The target was a DUF2147 domain-containing protein from Saprospiraceae. Its binding site combined a nonpolar patch, formed by a loop and a short helical segment, with strands bearing charged side chains.

Target sequence: MKYRISLFILLGIFVQSGFSQNAIGIWKNLDDSDGKEKSHIEIYEHNGKLRGKVIKLLPSATITKCDQCTGDKKGKSLVGMDILWDMVKVGNKWENGEILDPKSGKIYSCKIELDGKDKLKVRGFMGVSILGRTQTWYKVK

The starting binder was a 115-residue nanobody (VHH): EVQLVESGGGLVQTGDSLRLSCAASGSTFSIDVMAWFRQAPGKQRELVARVFDDDDIYYADFAKVRFTISRDTAKQTVYLQMSSLRPEDTAVYYCAVVAGRKSYWGQGTQVTVSS

Co-folded model of the target and the binder:
Amino acid sequence: MKYRISLFILLGIFVQSGFSQNAIGIWKNLDDSDGKEKSHIEIYEHNGKLRGKVIKLLPSATITKCDQCTGDKKGKSLVGMDILWDMVKVGNKWENGEILDPKSGKIYSCKIELDGKDKLKVRGFMGVSILGRTQTWYKVK
Amino acid sequence: EVQLVESGGGLVQTGDSLRLSCAASGSTFSIDVMAWFRQAPGKQRELVARVFDDDDIYYADFAKVRFTISRDTAKQTVYLQMSSLRPEDTAVYYCAVVAGRKSYWGQGTQVTVSS
Repeated sequence: MKYRISLFILLGIFVQSGFSQNAIGIWKNLDDSDGKEKSHIEIYEHNGKLRGKVIKLLPSATITKCDQCTGDKKGKSLVGMDILWDMVKVGNKWENGEILDPKSGKIYSCKIELDGKDKLKVRGFMGVSILGRTQTWYKVK
Repeated sequence: EVQLVESGGGLVQTGDSLRLSCAASGSTFSIDVMAWFRQAPGKQRELVARVFDDDDIYYADFAKVRFTISRDTAKQTVYLQMSSLRPEDTAVYYCAVVAGRKSYWGQGTQVTVSS
């Protein structure tokens, strides 16, 4: 009984894990033109950095293979493909990684930021970030 | 290297229109983005509008109604049509492009809108 009090208070770890907001999870992106679900992306950690993999394509998706890709991704199925990689946590954001646009085969520098608990702002750019464009991905369930 | 030449600035009165032009030359890469920025006296440079090579266009809120960005791919030229100009539009307007994953900037053209 003598020193049990300090143990409970110092276990604030469970509070931090309850507030450990990160981009890991399953996200859906939407078609810019009609707002319908296009795909589900799983963001996961690999070697301390985030990656993102297409895990599902919805009927509104216009392509199923990366015909415009180069290298090992050329002509490969989108389902199972990593389209986001090497994202490094910087403060409350993720930066310094890259994102692939499978339709054009172009690779962009990427920044990711949570917007609340159910939205992910995904910005792709070349050169400077201000000249990029941002998509919003939505948490699945 | 990519070189950018802006033109079309000048002194005008409130309510006037101006068309800015920016011609890009010297790129061995396709131009992915063309853009206009402005910097008013005592303020930070701010994006006015940009256009991607797939014609995706963005306007800053102050520009949405009164300004139109367009491009001519054959001439590697971006335009900014400015209408209903106001004194607060007074600024140096800069052209910017992205080619070969690098950004390039023009020297700027002055737009002055008098009352």

Residues are numbered sequentially along each chain, without an antibody numbering scheme. All structures were predicted, and every shift in binding was computed from them rather than measured.

On the target, M126, V128, I130 and L131 made up the nonpolar patch, while E98, K106 and R133 supplied the charges. In the starting model, binder D32 and D53 formed salt bridges with target K106, binder D54 and D56 with target R133, and binder R101 with target E98. The binder's F37, L47 and V98 lay against the patch. Each mutant was made from, and compared with, the best design so far, called the incumbent.

R101→M, within CDR3 of the binder, was predicted to strongly disfavor binding. The arginine had paired with target E98, hydrogen-bonded to the backbone of I107 and rested against M126. With methionine, the binder could not be placed reliably. Methionine is long and flexible but has no charge or hydrogen-bond donor, which suggested that length alone was insufficient here.

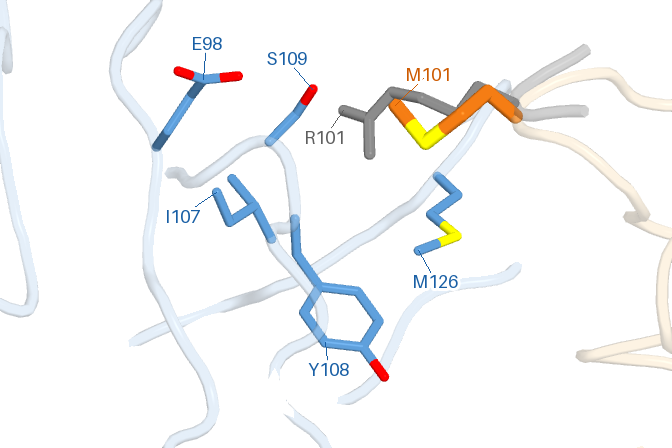
Binder R101→M is shown near target E98, I107 and M126, with the old side chain in gray, the new one in orange and target residues in blue. Here and below, any dashes link polar atoms that lie close in one sampled model; the text counts only contacts that most of the models share.

The effect of R101→A was to weaken the modelled interaction. Alanine only grazed target M126 and G127. It could replace neither the salt bridge to E98 nor the hydrogen bond to I107, and those losses probably accounted for the decline.

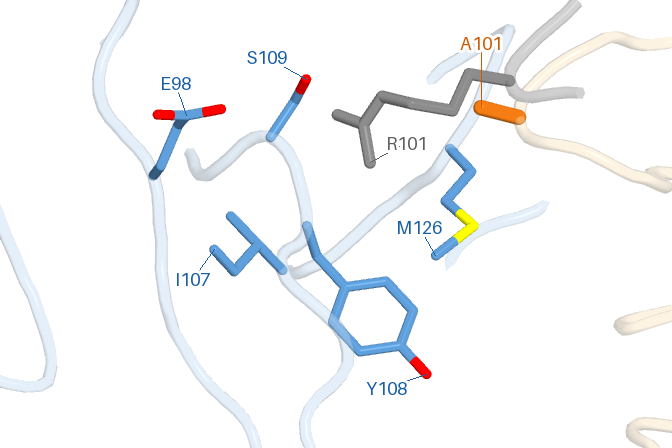
Binder R101→A is shown with target E98, I107 and M126.

Predicted affinity following S103→Y in CDR3 turned out about the same. Serine had brushed target G127 and V128, whereas tyrosine packed against V128. Elsewhere, binder R50 gained contact with target L131, and binder R101 lost its contact with target M126. These effects may have cancelled, and the starting design remained the incumbent.

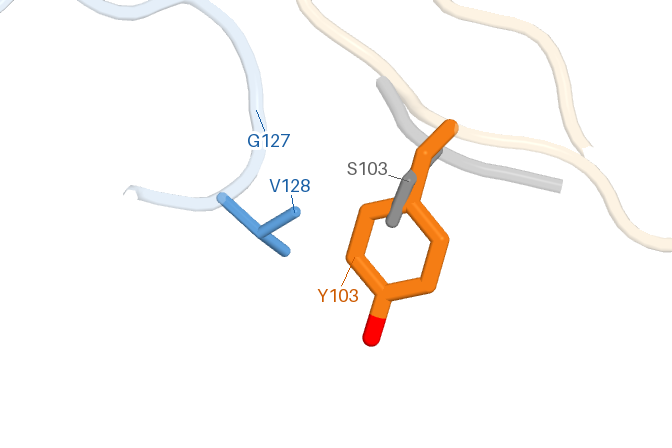
Binder S103→Y is shown beside target G127 and V128.

For D54→W in CDR2, the computed verdict was much poorer binding. The aspartate had formed a salt bridge with target R133, and the mutant yielded no dependable model of the complex. Either the lost charge or the bulk of the indole could have been responsible.

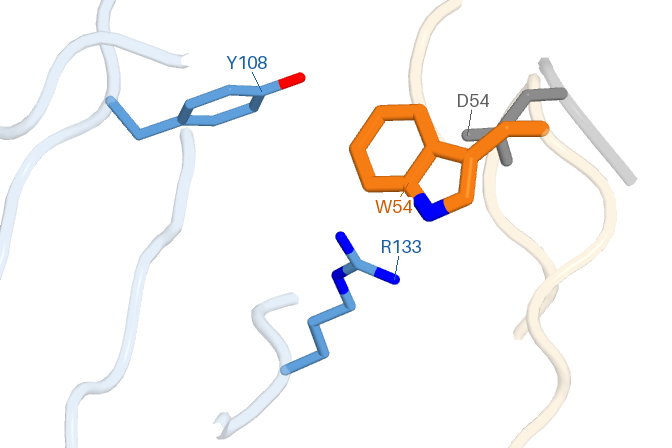
Binder D54→W is shown with target Y108 and R133.

The R101→G mutant was predicted to bind the target worse. The arginine's contacts with target E98, I107 and M126 gave way to a glancing contact with G127. As with alanine, the likely cause was the absence of a side chain able to reach the acidic partner.

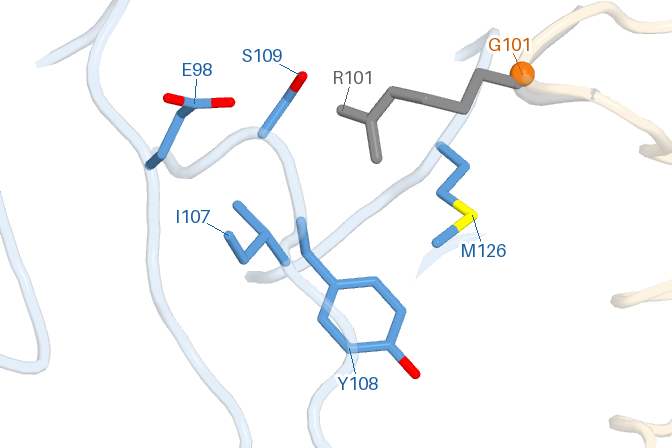
Binder R101→G is shown near target E98, I107 and M126.

Introducing F52→D into CDR2 sharply lowered the predicted affinity. The phenyl ring had lain against target G132 and R133, and no reliable binding mode emerged without it. Although aspartate can pair with arginine, it offered no comparable flat surface and added negative charge to an already acidic loop, either of which may have hurt.

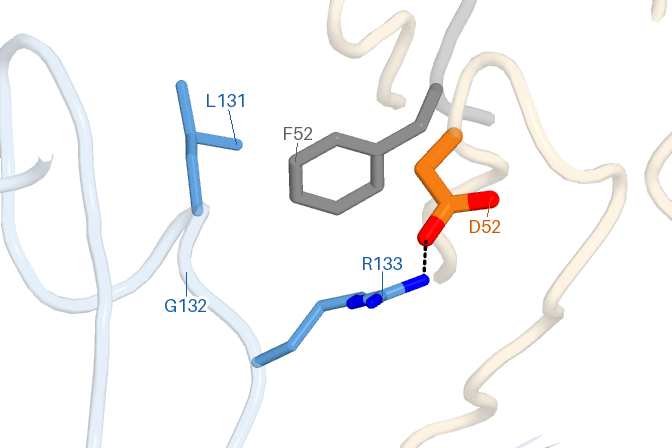
Binder F52→D is shown with target L131, G132 and R133.

D53→K, in the same binder loop, was computed to disfavor binding heavily. The aspartate had paired with target K106, and the mutant's placement was uncertain. Reversing the charge presumably turned an attraction into a repulsion between two lysines.

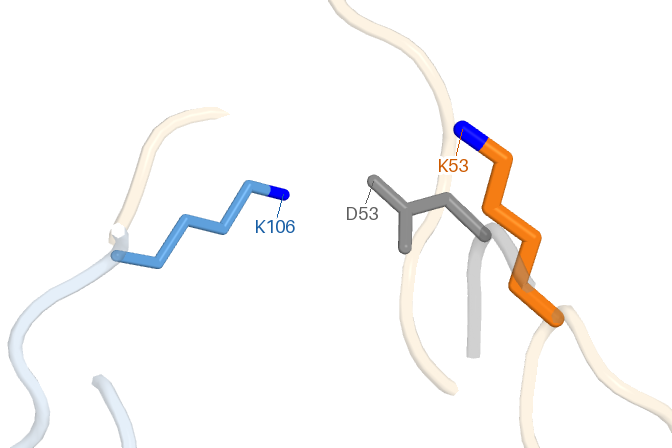
Binder D53→K is shown beside target K106.

R101→F greatly weakened the predicted interaction. Phenylalanine could not reproduce the arginine's polar bonds to target E98 and I107, and no trustworthy complex was obtained. Both large nonpolar replacements had thus fared worse than the two small ones, suggesting that hydrophobic bulk near target E98 carried a cost beyond the missing salt bridge.

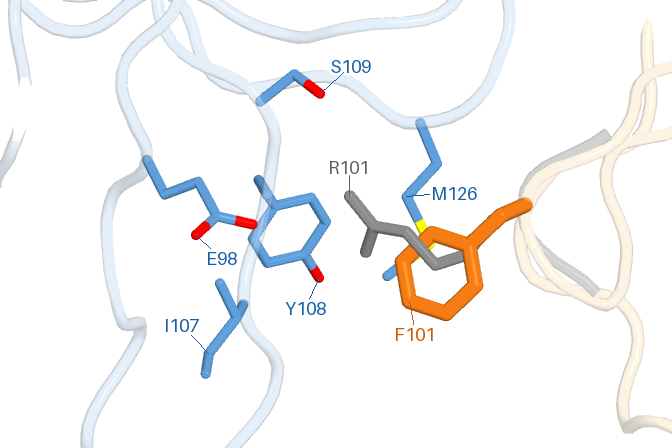
Binder R101→F is shown with target E98, I107 and M126.

Computed affinity following V33→Y in CDR1 was far lower. Valine had made only marginal contact with target L131, and the tyrosine mutant had no well-defined position on the target. The ring may have been too large, since a light contact need not imply spare room.

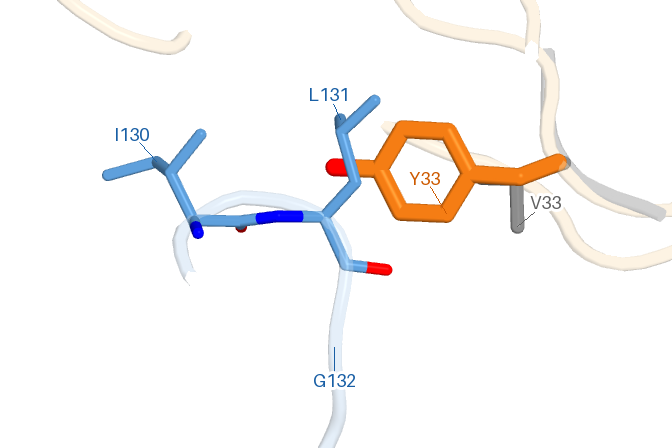
Binder V33→Y is shown near target I130, L131 and G132, with the mutant laid onto the incumbent's pose.

For R50→W/F52→Y in CDR2, the computed verdict was improved binding, and this mutant became the incumbent. Binder R50 had hydrogen-bonded to the backbone of target G132, whereas W50 packed against L131 and R133. Binder Y52 kept the ring contact with target R133 and exchanged the packing on G132 for a hydrogen bond to the backbone of L131. Binder R101 lost its contact with target M126. Aromatic faces suit both leucine and the flat guanidinium group of arginine, and removing R50 may also have eased repulsion from target R133. Because the changes came together, neither could be credited alone.

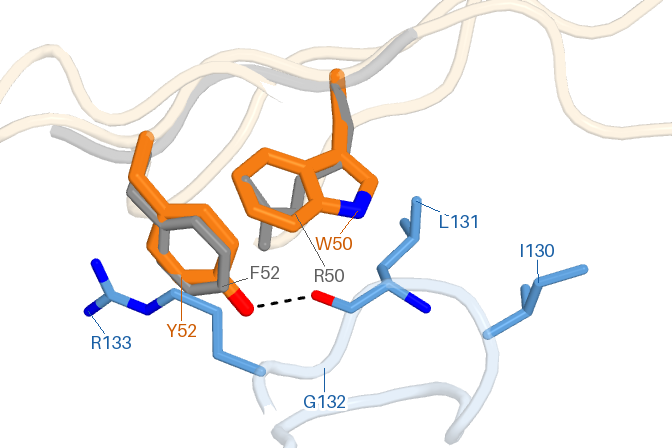
Binder R50→W/F52→Y is shown with target I130, L131, G132 and R133.

The S103→N mutant was predicted to bind far worse than this incumbent. Serine had lightly touched target G127 and V128, and with asparagine the binder could not be positioned with confidence. A polar amide may be a poor neighbor for valine, but such slight contacts did not explain the size of the loss.

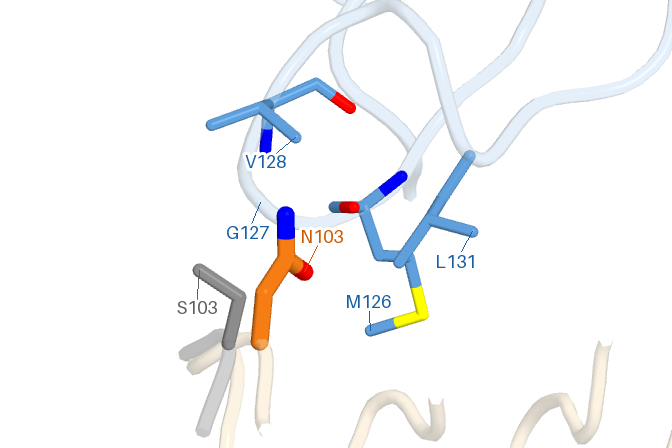
Binder S103→N is shown near target M126, G127, V128 and L131.

Introducing V33→I raised the binder's predicted affinity, and the change was carried forward. In the incumbent, valine already packed against target L131, and isoleucine did likewise. The new contacts arose elsewhere, as binder D32 settled against target M126 and binder R101 hydrogen-bonded to target S109. One extra carbon may have adjusted the seating of the binder in a space too tight for tyrosine, although the local contact alone did not explain the gain.

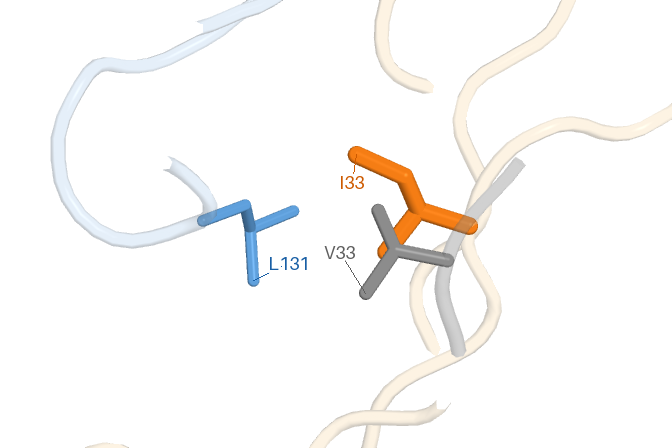
Binder V33→I is shown beside target L131.

Y52→D, within CDR2, was predicted to strongly disfavor binding. It removed both the hydrogen bond to the backbone of target L131 and the ring that lay on R133, leaving no credible arrangement of the complex. The result echoed F52→D and supported a need for an aromatic surface here.

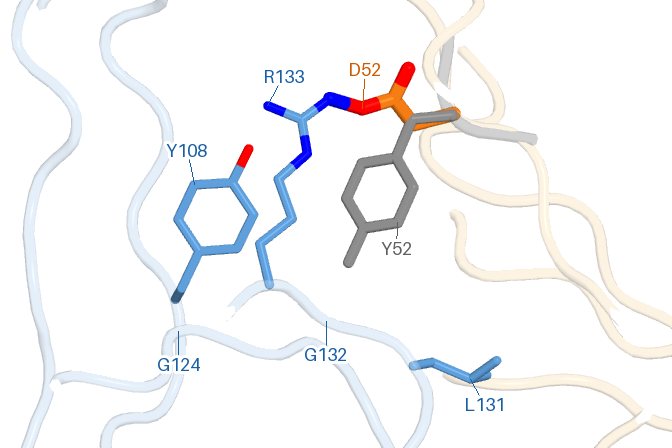
Binder Y52→D is shown with target Y108, L131, G132 and R133.

The effect of A35→L in CDR1 was a much weaker modelled interaction. Alanine had just reached target L131, and the mutant gave no dependable bound structure. Leucine would match that neighbor chemically, so crowding, either against the target or within the binder, seemed the likelier cause.

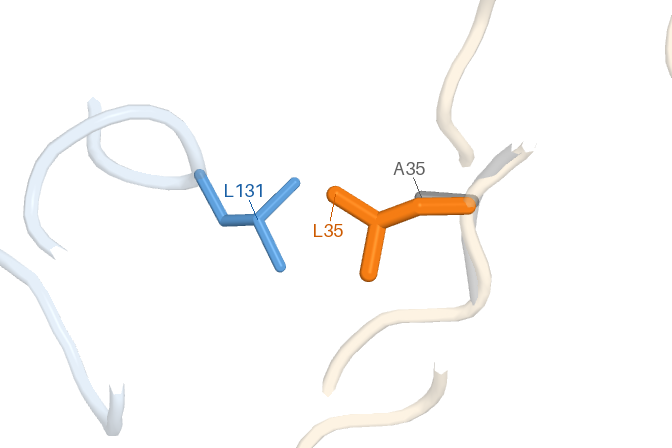
Binder A35→L is shown beside target L131, with the mutant laid onto the incumbent's pose.

Predicted affinity following S103→L turned out higher, making this mutant the incumbent. Where serine had skimmed target G127 and V128, leucine packed against V128, and binder R101 regained its contact with target M126. Tyrosine had also reached V128, in an earlier background, but with loss of that R101 contact and no net benefit. A medium-sized aliphatic side chain may therefore have covered the valine without disturbing the rest of CDR3.

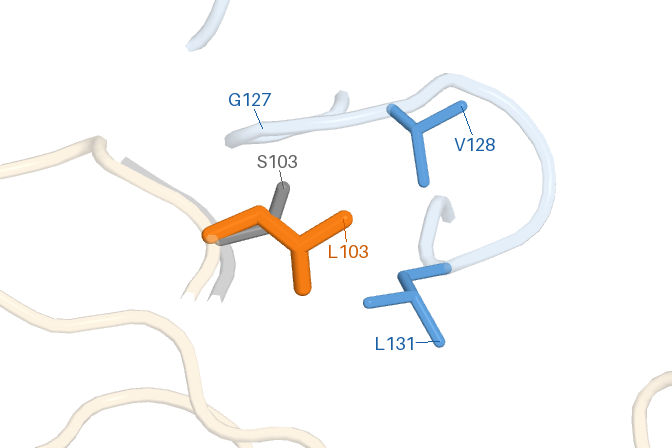
Binder S103→L is shown with target G127, V128 and L131.

For Y52→H, the computed verdict was poorer binding. Histidine still lay against target R133 and also hydrogen-bonded to it, but the bond to the backbone of L131 was lost. Binder I33 regained packing on target L131, a contact that came and went between models. The decline was milder than with aspartate, consistent with a smaller ring preserving part of the tyrosine's role.

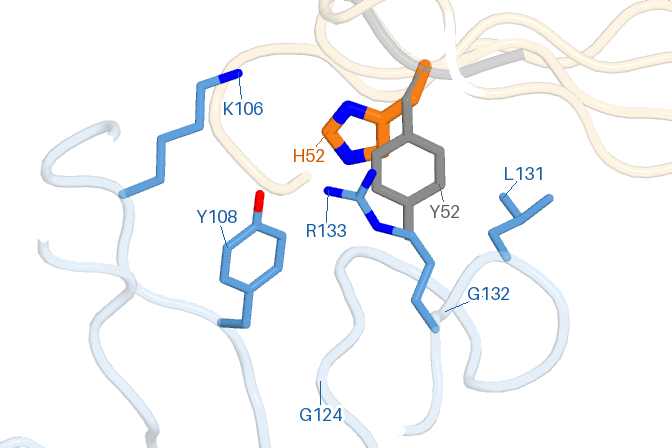
Binder Y52→H is shown near target Y108, L131, G132 and R133.

The D53→E/D54→Y mutant was predicted to bind far worse. Binder E53 maintained the salt bridge with target K106, but Y54 gave up the one with R133 and found no stable partner. Binder D32 also lost its salt bridge to target K106, and binder Y52 and R101 lost their packing on target R133 and M126, respectively. Added packing by binder I33, W50 and Y52, on target L131, G132 and Y108, did not compensate. The outcome resembled that of D54→W, although the longer glutamate might also have displaced D32, so the two changes could not be disentangled.

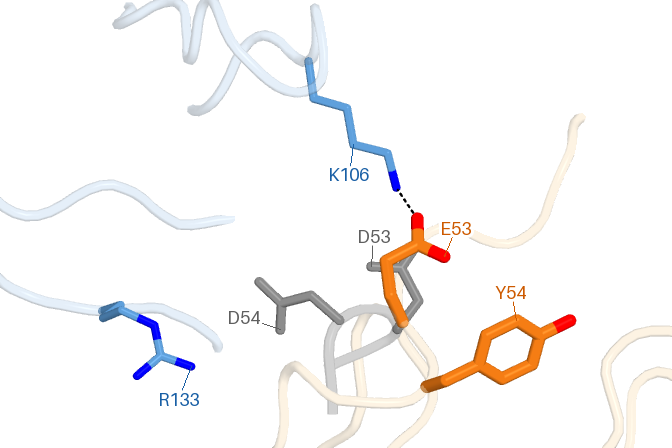
Binder D53→E/D54→Y is shown with target K106 and R133.

Introducing Y52→D/D54→E greatly lowered the expected affinity. Binder D52 formed a salt bridge with target R133 in place of the tyrosine's packing and backbone hydrogen bond, while E54 lost the original bridge to R133 and merely grazed target S104. Binder R101 parted from target S109 and M126, although binder I33 and W50 gained contacts with target L131 and G132. In effect, a salt bridge had been relocated at the cost of a ring. Since Y52→D alone had been very unfavorable, the contribution of D54→E remained unclear.

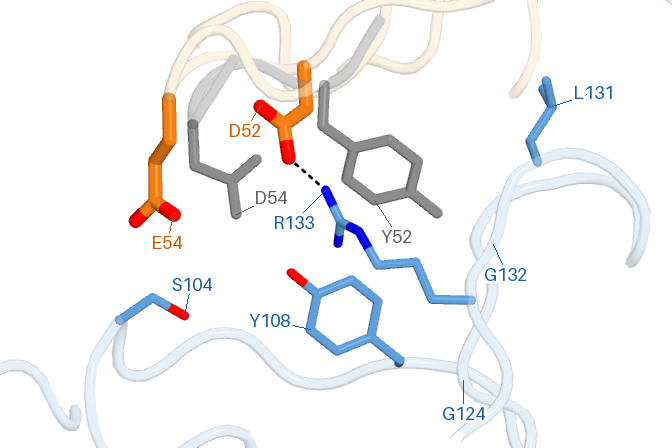
Binder Y52→D/D54→E is shown near target S104, L131, G132 and R133.

The best design overall carried V33→I/R50→W/F52→Y/S103→L. It was predicted to bind far better than the starting nanobody, and its interface was modelled with confidence.

Final sequence: EVQLVESGGGLVQTGDSLRLSCAASGSTFSIDIMAWFRQAPGKQRELVAWVYDDDDIYYADFAKVRFTISRDTAKQTVYLQMSSLRPEDTAVYYCAVVAGRKLYWGQGTQVTVSS

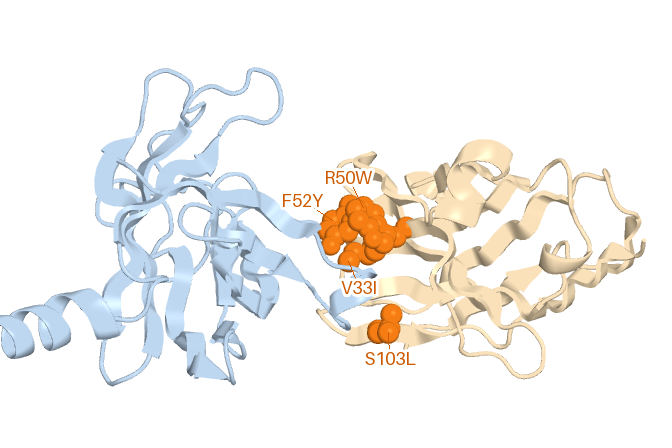
The whole final complex is shown with the target in pale blue, the binder in pale orange and the side chains that differ from the start as orange spheres.

Taken together, the predictions favored a binder that matched the target's charges while covering its nonpolar patch. On the charged side, this meant aspartates at binder positions 32 and 53 for target K106, aspartates at 54 and 56 for target R133, and arginine at 101 to pair with target E98 while contacting I107, S109 and M126. Around target L131 and R133, they favored tryptophan at binder position 50 together with tyrosine at 52, whose hydroxyl could reach the target backbone. Modest aliphatic side chains were preferred at the patch, with isoleucine at binder position 33 near target L131 and leucine at 103 on target V128. Binder framework residues F37 and L47 covered target I130, and binder V98 met target M126, although these positions were never varied.

The predictions argued against replacing binder R101, especially with a large nonpolar residue, and against reversing the charge at 53 or putting an aromatic ring at 54. They also disfavored aspartate or, less severely, histidine at 52, asparagine at 103, and large increases in size at 33 and 35, where the space around target L131 appeared to be limited.